# Editing a nanobody against a DUF1617 family protein

The target is a DUF1617 family protein from Shouchella clausii, possibly a single domain of it. The site of interest spans several helices and the neighbouring strands and loops, with a mix of charged, polar and hydrophobic side chains.

Target sequence: MQVKIKYAYLNATADLFYQMPARGKRSRHLVRVIKVIDERLKLIDEQKMELIKEHSHLNEDGEPKVIKTEDGEHFDIKDLEAFKKDIDELMNESLVIDGGDYEETLLTVKDILLNTDREFQGKEAVLYNYLCEQFEQC

The binder is a 115-residue nanobody, starting as: QVQLVESGGGLVQAGGSLRLSCAASGFDESGLIRYWYRQAPGKEREWVAAIRGLRGNTEYADSVKGRFTISRDNAKNTVYLQMNSLKPEDTAVYYCYVFTLSPYWGQGTQVTVSA

Modelled complex:
């Protein structure tokens, strides 16, 4: 079993799973998937900072320069379009959770997701449908 | 439009406390991760604390561990930085930050700690 989740959805996915009511084994398996997601989110944050550094004018310490504007302060990005393109490319990558040690965990989370009586609406309903599709591909 | 509104800065004596707030608007769920940074005069901007989503995962710079606490009120979409046992070295402009496609900080809030 293999589940793929786009980077752009990872934080919201972890929040959705965090809010799912569960006991015992089901709760443990939700937490395991949340931990996998959170570990990847830390790597993604580091990768975003590397992109900011790559695309920014640098200060004398070699760190991204910050400038003041009327809307606040922001990184001094050399080419905003190029930066946005690279960020979009990163966020369209996917976390892949392979079965192996996670096989039973993924099957348990799939069962929780597909059989919940929890109601979803708006953006959360779109996310829920996406996650159901990702878990059903297995 | 993303907006970050920082508040709660001021002048305080060493050993005192302040609570900073960062209210956010224009975010969807992806904007729930918040950072506090600070910049003292003549120094680089440095990371202070972070809080992630509803799960409340928190991290702190070593210089503030045990004295500062980051927290969140998800109903108000607001992140707080409780600063206790303040030292003159904590004097800085404090910034709320979110990693988005638009590199964006708030205007900052001044904290001044007198000896």

Numbering runs sequentially along each chain and follows no antibody scheme. All structures and binding effects here are computed, and none has been measured.

Each variant is made from the parent, meaning the best design so far, and compared with it. Changes are always in the binder, whose three variable loops are CDR1, CDR2 and CDR3. The first parent cannot be placed reliably on the target.

## D28→P + G53→L

The verdict on D28→P + G53→L is that predicted binding worsens. CDR1 trades an acid for a rigid proline, and CDR2 trades a flexible glycine for a branched hydrophobe. Both could restrict loop shape, but neither design has a dependable pose to explain the result. The parent stays.

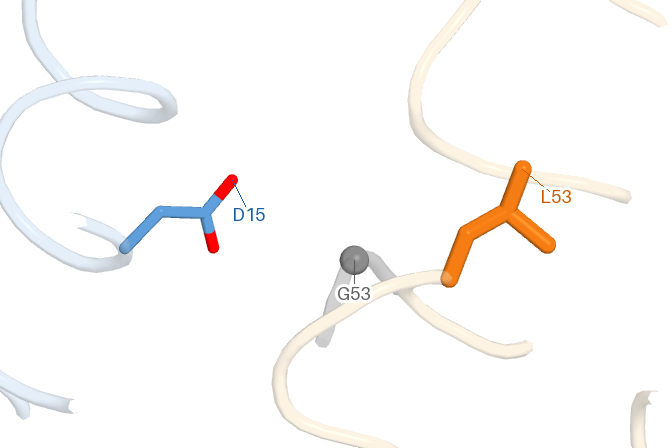
G53→L near target D15, with the old side chain in gray, the new one in orange and the target in blue. These views use one predicted model apiece and draw its polar contacts as dashes; the text goes by what most predictions agree on, which may be fewer bonds.

## Y97→E + F99→I

Following Y97→E + F99→I, the target is predicted to be bound less well than by the parent. CDR3 loses two aromatic rings, one to an acid and one to a smaller hydrophobe. That may cost packing surface, though the binder's placement is too uncertain to tell. Neither change is kept.

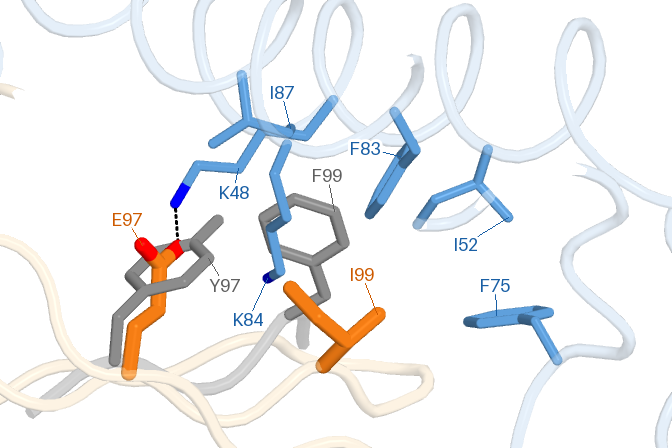
Y97→E + F99→I with target K48, I52, F75 and F83, the parent laid onto the variant's pose.

## Y35→L + Y104→D

With Y35→L + Y104→D, this binder is expected to hold the target less tightly. A CDR1 tyrosine loses its ring and hydroxyl, while one in CDR3 becomes short and acidic. There are still no trustworthy contacts to interpret, and both tyrosines stay.

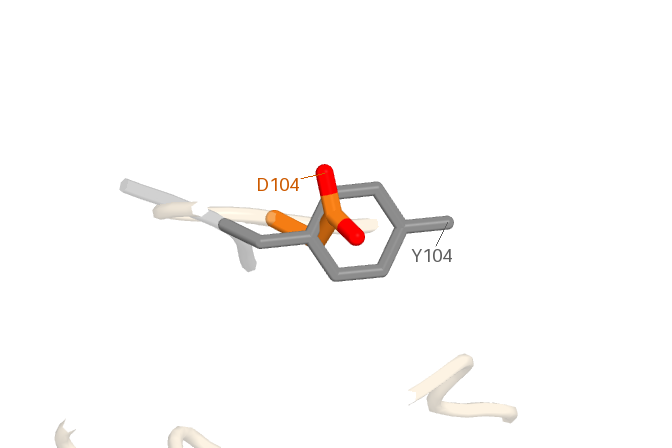
Y104→D, the parent laid onto the variant's pose, with no target residue near enough to draw.

## Y35→N + F99→K

Within the binder, Y35→N + F99→K decreases predicted affinity. Two aromatics give way to a small amide in CDR1 and a flexible positive charge in CDR3. The pose remains unresolved, so the cause is unclear, and the pair is dropped.

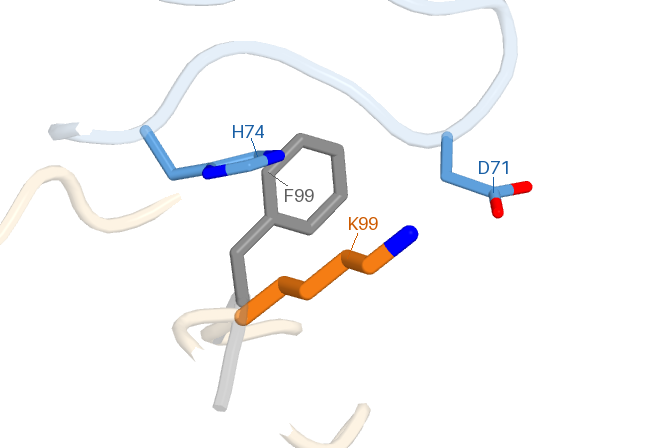
F99→K with target D71 and H74, the parent laid onto the variant's pose.

## L54→P + N57→K

Checked in silico, L54→P + N57→K looks like a downgrade. Both sit in CDR2, where proline removes a backbone hydrogen-bond donor and lysine replaces a compact amide with a long, charged chain. No convincing binding geometry emerges to say which matters, and the starting design remains the parent.

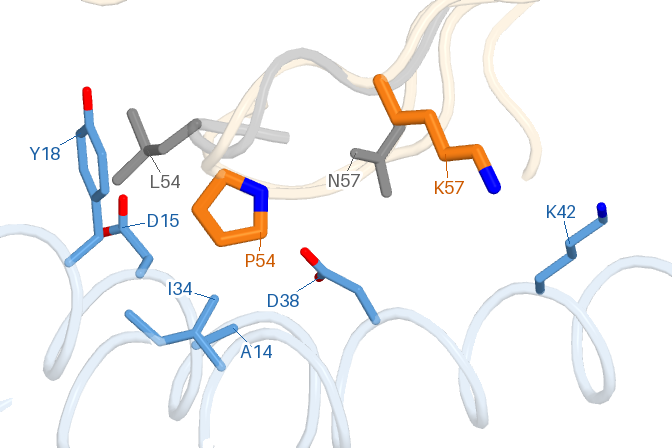
L54→P + N57→K with target D15, Y18, D38 and K42, the parent laid onto the variant's pose.

## P103→G

For the P103→G variant, we'd expect binding to be far stronger than the parent's. With this single CDR3 change the binder takes up a well-defined pose, in which the backbone of G103 hydrogen-bonds to target H74.

Proline locks the backbone and has no amide hydrogen, whereas glycine can bend freely and donate a hydrogen bond. Plausibly, that freedom lets CDR3 settle against the target's strand. Elsewhere in this pose, binder R52 and R55 meet acidic residues on the target's helices. G103 is carried forward.

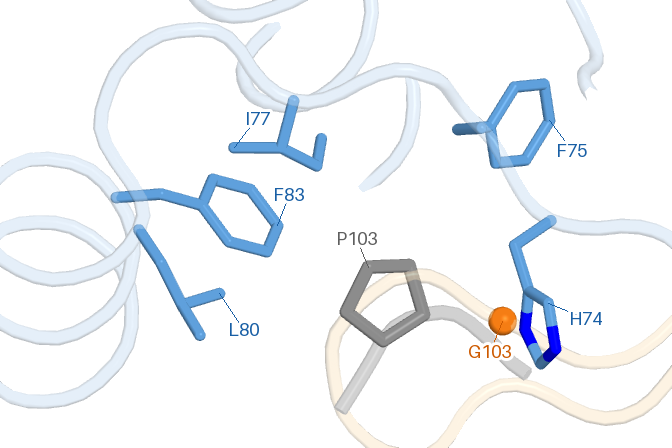
P103→G with target H74, F75, I77, L80 and F83.

## L54→Y

The computed verdict on L54→Y is much worse binding. In the parent, this CDR2 leucine rests against target D15 and hydrogen-bonds to it through the backbone. With tyrosine, the binder no longer has a reliable pose. Tyrosine could make the same backbone bond, so its larger, hydroxyl-tipped side chain may be a poor fit here. L54 stays.

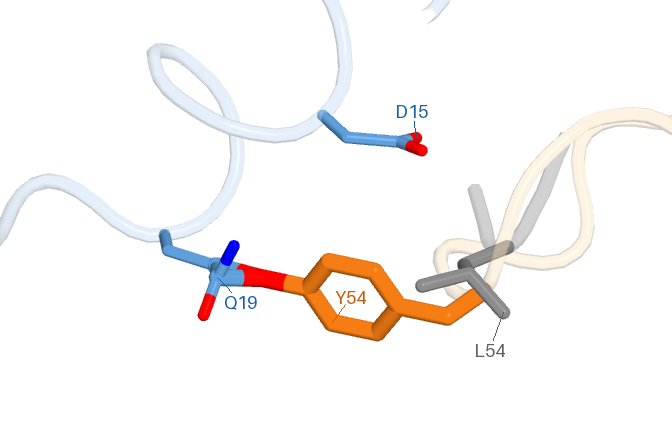
L54→Y with target D15 and Q19.

## R55→D + N57→I

After R55→D + N57→I, the target is expected to be bound far less well. The parent's R55 is a hub in CDR2: it forms salt bridges with target D15 and D38, hydrogen-bonds to target N11, and lies against target A14 and Y18. Binder N57 adds a hydrogen bond to target D38.

Aspartate would put a negative charge between two acids, and isoleucine's side chain cannot hydrogen-bond. Either could explain why the pose becomes uncertain. Both are discarded.

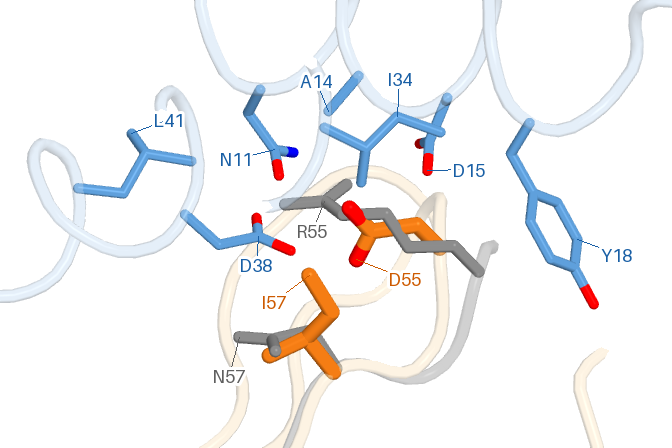
R55→D + N57→I with target N11, D15, Y18 and D38, the variant laid onto the parent's pose.

## Y35→D + R52→H

Following Y35→D + R52→H, this binder is predicted to bind much less tightly. The original residues converge on target D45, Y35 from CDR1 with a hydrogen bond and R52 from CDR2 with a salt bridge. Binder R52 also leans on target L41.

The variant has no clear placement. Aspartate probably repels target D45, while histidine, shorter and mostly neutral, is a poor substitute for arginine. The parent is retained.

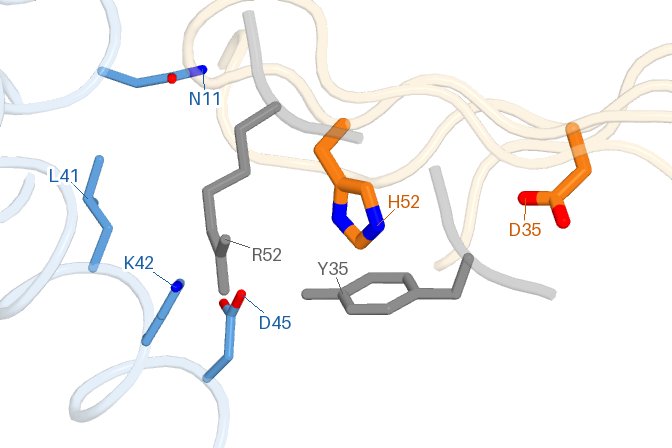
Y35→D + R52→H with target N11, L41, K42 and D45.

## G31→R + R55→K

Together, G31→R + R55→K sharply decrease the binder's modelled affinity. In the parent, the backbone of G31 in CDR1 hydrogen-bonds to target N11, which binder R55 also engages. The variant cannot be positioned with confidence.

Lysine keeps the charge at 55 but lacks arginine's broad, flat head, which can bond to several partners at once. A bulky arginine at 31 might also distort CDR1. The two effects cannot be separated, and neither change is kept.

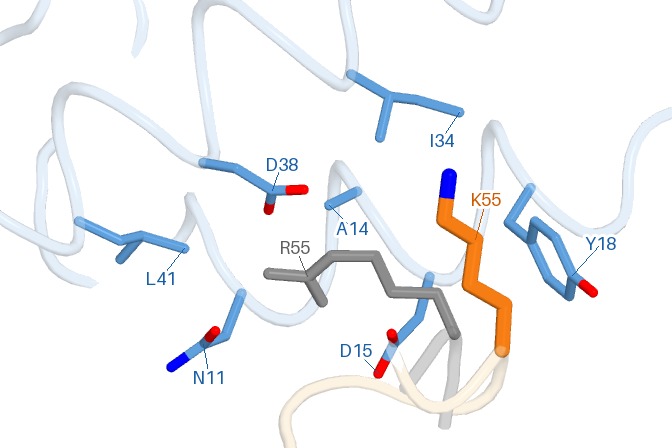
R55→K with target N11, D15, Y18 and D38.

## I33→T + L101→E

Tested computationally, I33→T + L101→E looks like an upgrade. In CDR1, I33 only grazes target D45, and threonine brushes both that residue and target N11. In CDR3, L101 sits against target K84, while glutamate makes only light contact with target F83 and K84. Binder S102 loses a backbone hydrogen bond to target F75.

These contacts do not explain the gain. Threonine may suit its polar surroundings, and glutamate may benefit from the nearby lysine, although no salt bridge appears. Both changes join the parent.

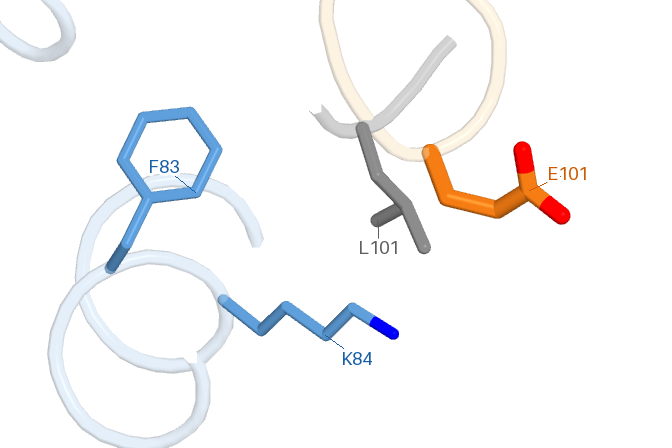
L101→E with target F83 and K84.

## T100→L + S102→R

For T100→L + S102→R, we'd expect stronger binding than the parent's. In CDR3, S102 just skims target F83, whereas the longer arginine lies against target H74 and L80. Binder position 100 makes no consistent contact before or after.

New backbone hydrogen bonds join binder G103 to target F75 and binder V2 to target D71, and binder W47 meets target K42. Target E73 loses its salt bridge with binder R45 and its packing with binder W105. Arginine's reach is a tempting explanation, but leucine could help by shaping the loop. Both are carried forward.

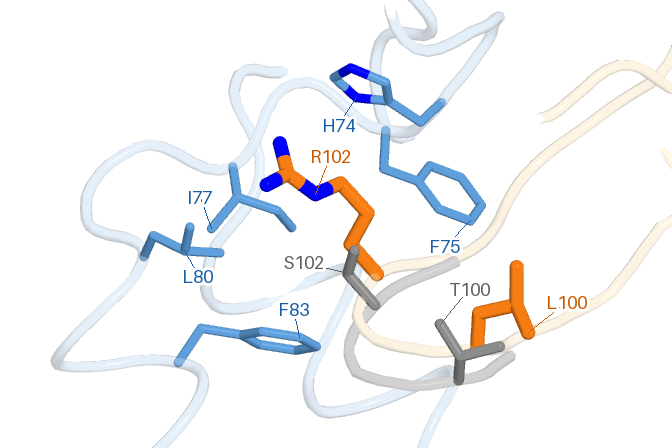
T100→L + S102→R with target H74, F75, L80 and F83.

## R55→Y

The verdict on R55→Y is a large drop in predicted binding. Tyrosine preserves this CDR2 position's packing against target A14 and Y18 and its backbone bond to target D15, and it hydrogen-bonds to target D38. Gone are both salt bridges and the hydrogen bonds to target N11.

Some contacts shift elsewhere too, but this single change suggests that filling the space is not enough: the acidic patch appears to favor arginine's charge and multiple donors. R55 stays.

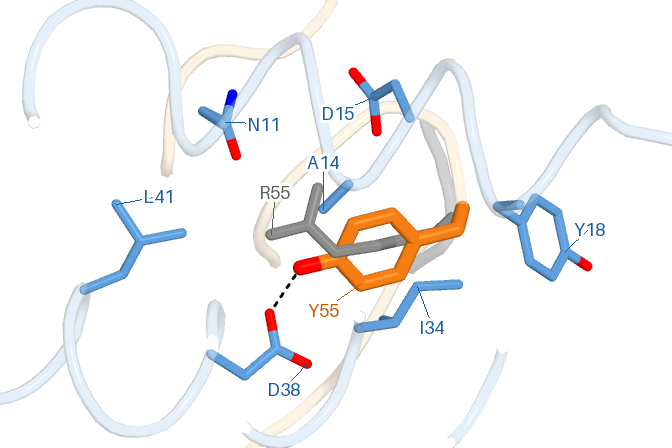
R55→Y with target N11, A14, D15, Y18 and D38.

## L54→F + G103→I

With L54→F + G103→I, the target is predicted to be bound less well. In CDR2, phenylalanine keeps leucine's contacts with target D15. In CDR3, isoleucine gains packing against target M49, I52 and F75 but loses glycine's backbone bond to that F75.

Binder W105 gains contacts, while binder Y97 parts from target M49 and binder V2 from target D71. A branched residue at 103 may disturb the backbone pairing, though F54 could share the blame. Neither is kept.

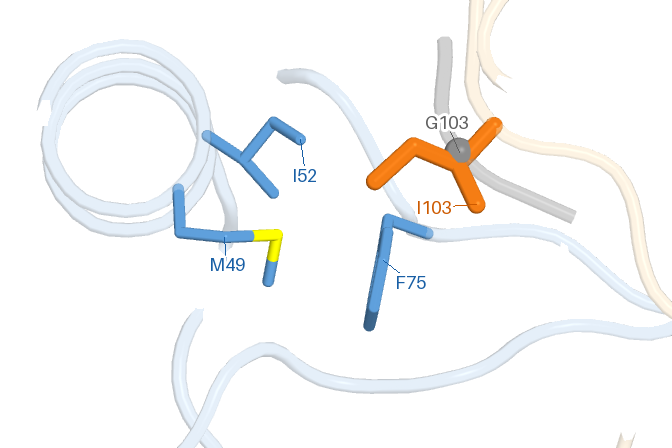
G103→I with target M49, I52 and F75.

## G53→Y + Y97→L

Following G53→Y + Y97→L, this binder is expected to grip the target far less tightly. The ring of Y97 in CDR3 nestles against target M49 and F75, but leucine finds no lasting contact. In CDR2, G53 lightly touches target N11 and D15, and tyrosine gives up even that.

Neighbouring binder L54 also loses its backbone bond to target D15, hinting at a displaced loop. New salt bridges elsewhere apparently do not compensate, and the parent stands.

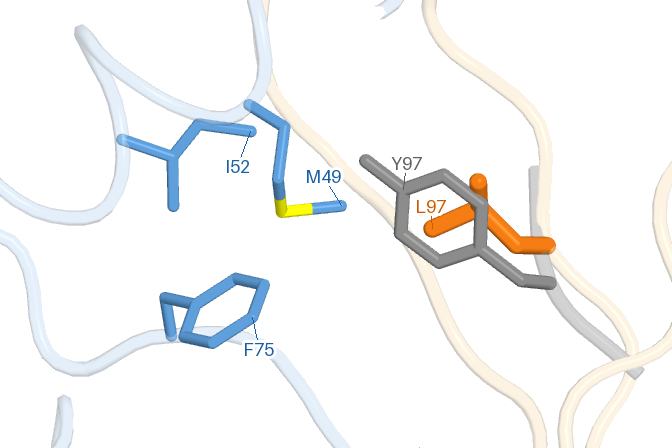
Y97→L with target M49, I52 and F75.

## Y97→T + R102→L

Within CDR3, Y97→T + R102→L lowers the binder's computed affinity. Threonine loses the tyrosine's contacts with target M49 and F75. Leucine at 102 still meets target L80 but exchanges target H74 for F83, and binder F99 shifts from target K48 to M49.

As with leucine at 97, a smaller side chain seems unable to reach the hydrophobic patch, although that position is never changed alone. The pair is dropped.

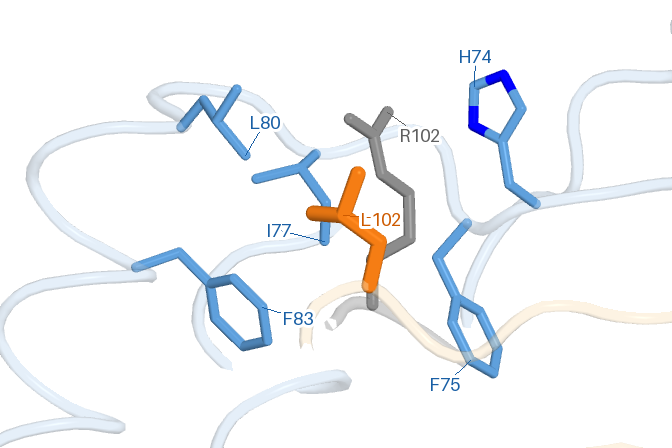
R102→L with target H74, F75, L80 and F83.

## G53→Y + N57→K

Checked in silico, G53→Y + N57→K looks like a major downgrade. In CDR2, lysine loses asparagine's hydrogen bond to target D38 and hardly touches it, despite their opposite charges. Tyrosine at 53 only grazes target D15.

Among other shifts, binder D28 gains a salt bridge with target K123, while binder R102 leaves target L80. Perhaps the larger side chains spoil the close fit of CDR2. Neither is kept.

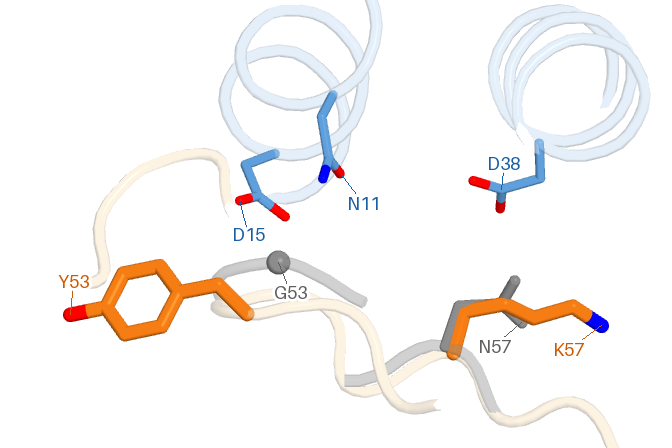
G53→Y + N57→K with target N11, D15 and D38.

## The design with I33→T + T100→L + L101→E + S102→R + P103→G

The best design carries these five changes. It has a confidently modelled interface and is predicted to bind far better than the start.

Final sequence: QVQLVESGGGLVQAGGSLRLSCAASGFDESGLTRYWYRQAPGKEREWVAAIRGLRGNTEYADSVKGRFTISRDNAKNTVYLQMNSLKPEDTAVYYCYVFLERGYWGQGTQVTVSA

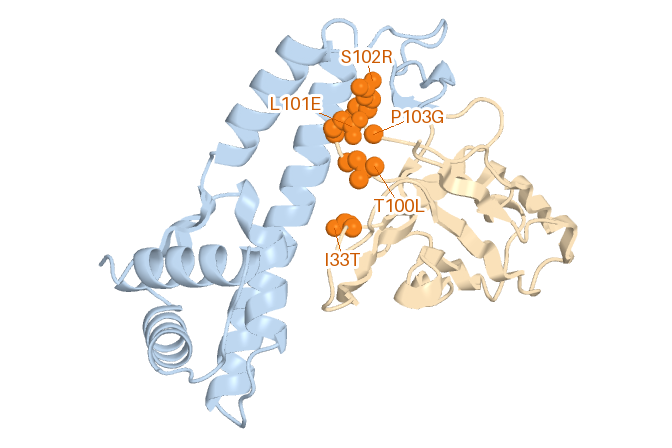
The whole final complex, with the target in pale blue, the binder in pale orange and the side chains that differ from the start as orange spheres.

## What this target wants

On the acidic part of the helices, the predictions favor well-placed hydrogen-bond donors and arginines. Binder R55 bridges target D15 and D38, supported by a compact asparagine at binder position 57, while binder Y35 and R52 share target D45. Nearby, the favored binder keeps glycine at 31 and 53 and leucine at 54.

On the hydrophobic part, they favor aromatic rings: binder Y97 against target M49 and F75, and binder F99 against target I52, F83 and I87. Along the strand, they favor backbone pairing, with binder G103 bonded to target F75 and binder W105 to target E73. The long side chain of binder R102 adds contact with target H74 and L80. Its predicted benefit is shared with L100, just as that of T33 is shared with E101.

The clearest things to avoid in the binder, each isolated by a single change, are proline at 103 and tyrosine at 54 or 55. The paired changes also argue against acids facing the target's aspartates, bulk at 53, losing the rings at 35, 97 and 99, and lysine at 55 or 57. In these predictions, a matching charge or extra hydrophobic surface is no guarantee of a gain, and the favored design preserves the polar network on the helices while leaving CDR3 free to pair with the strand.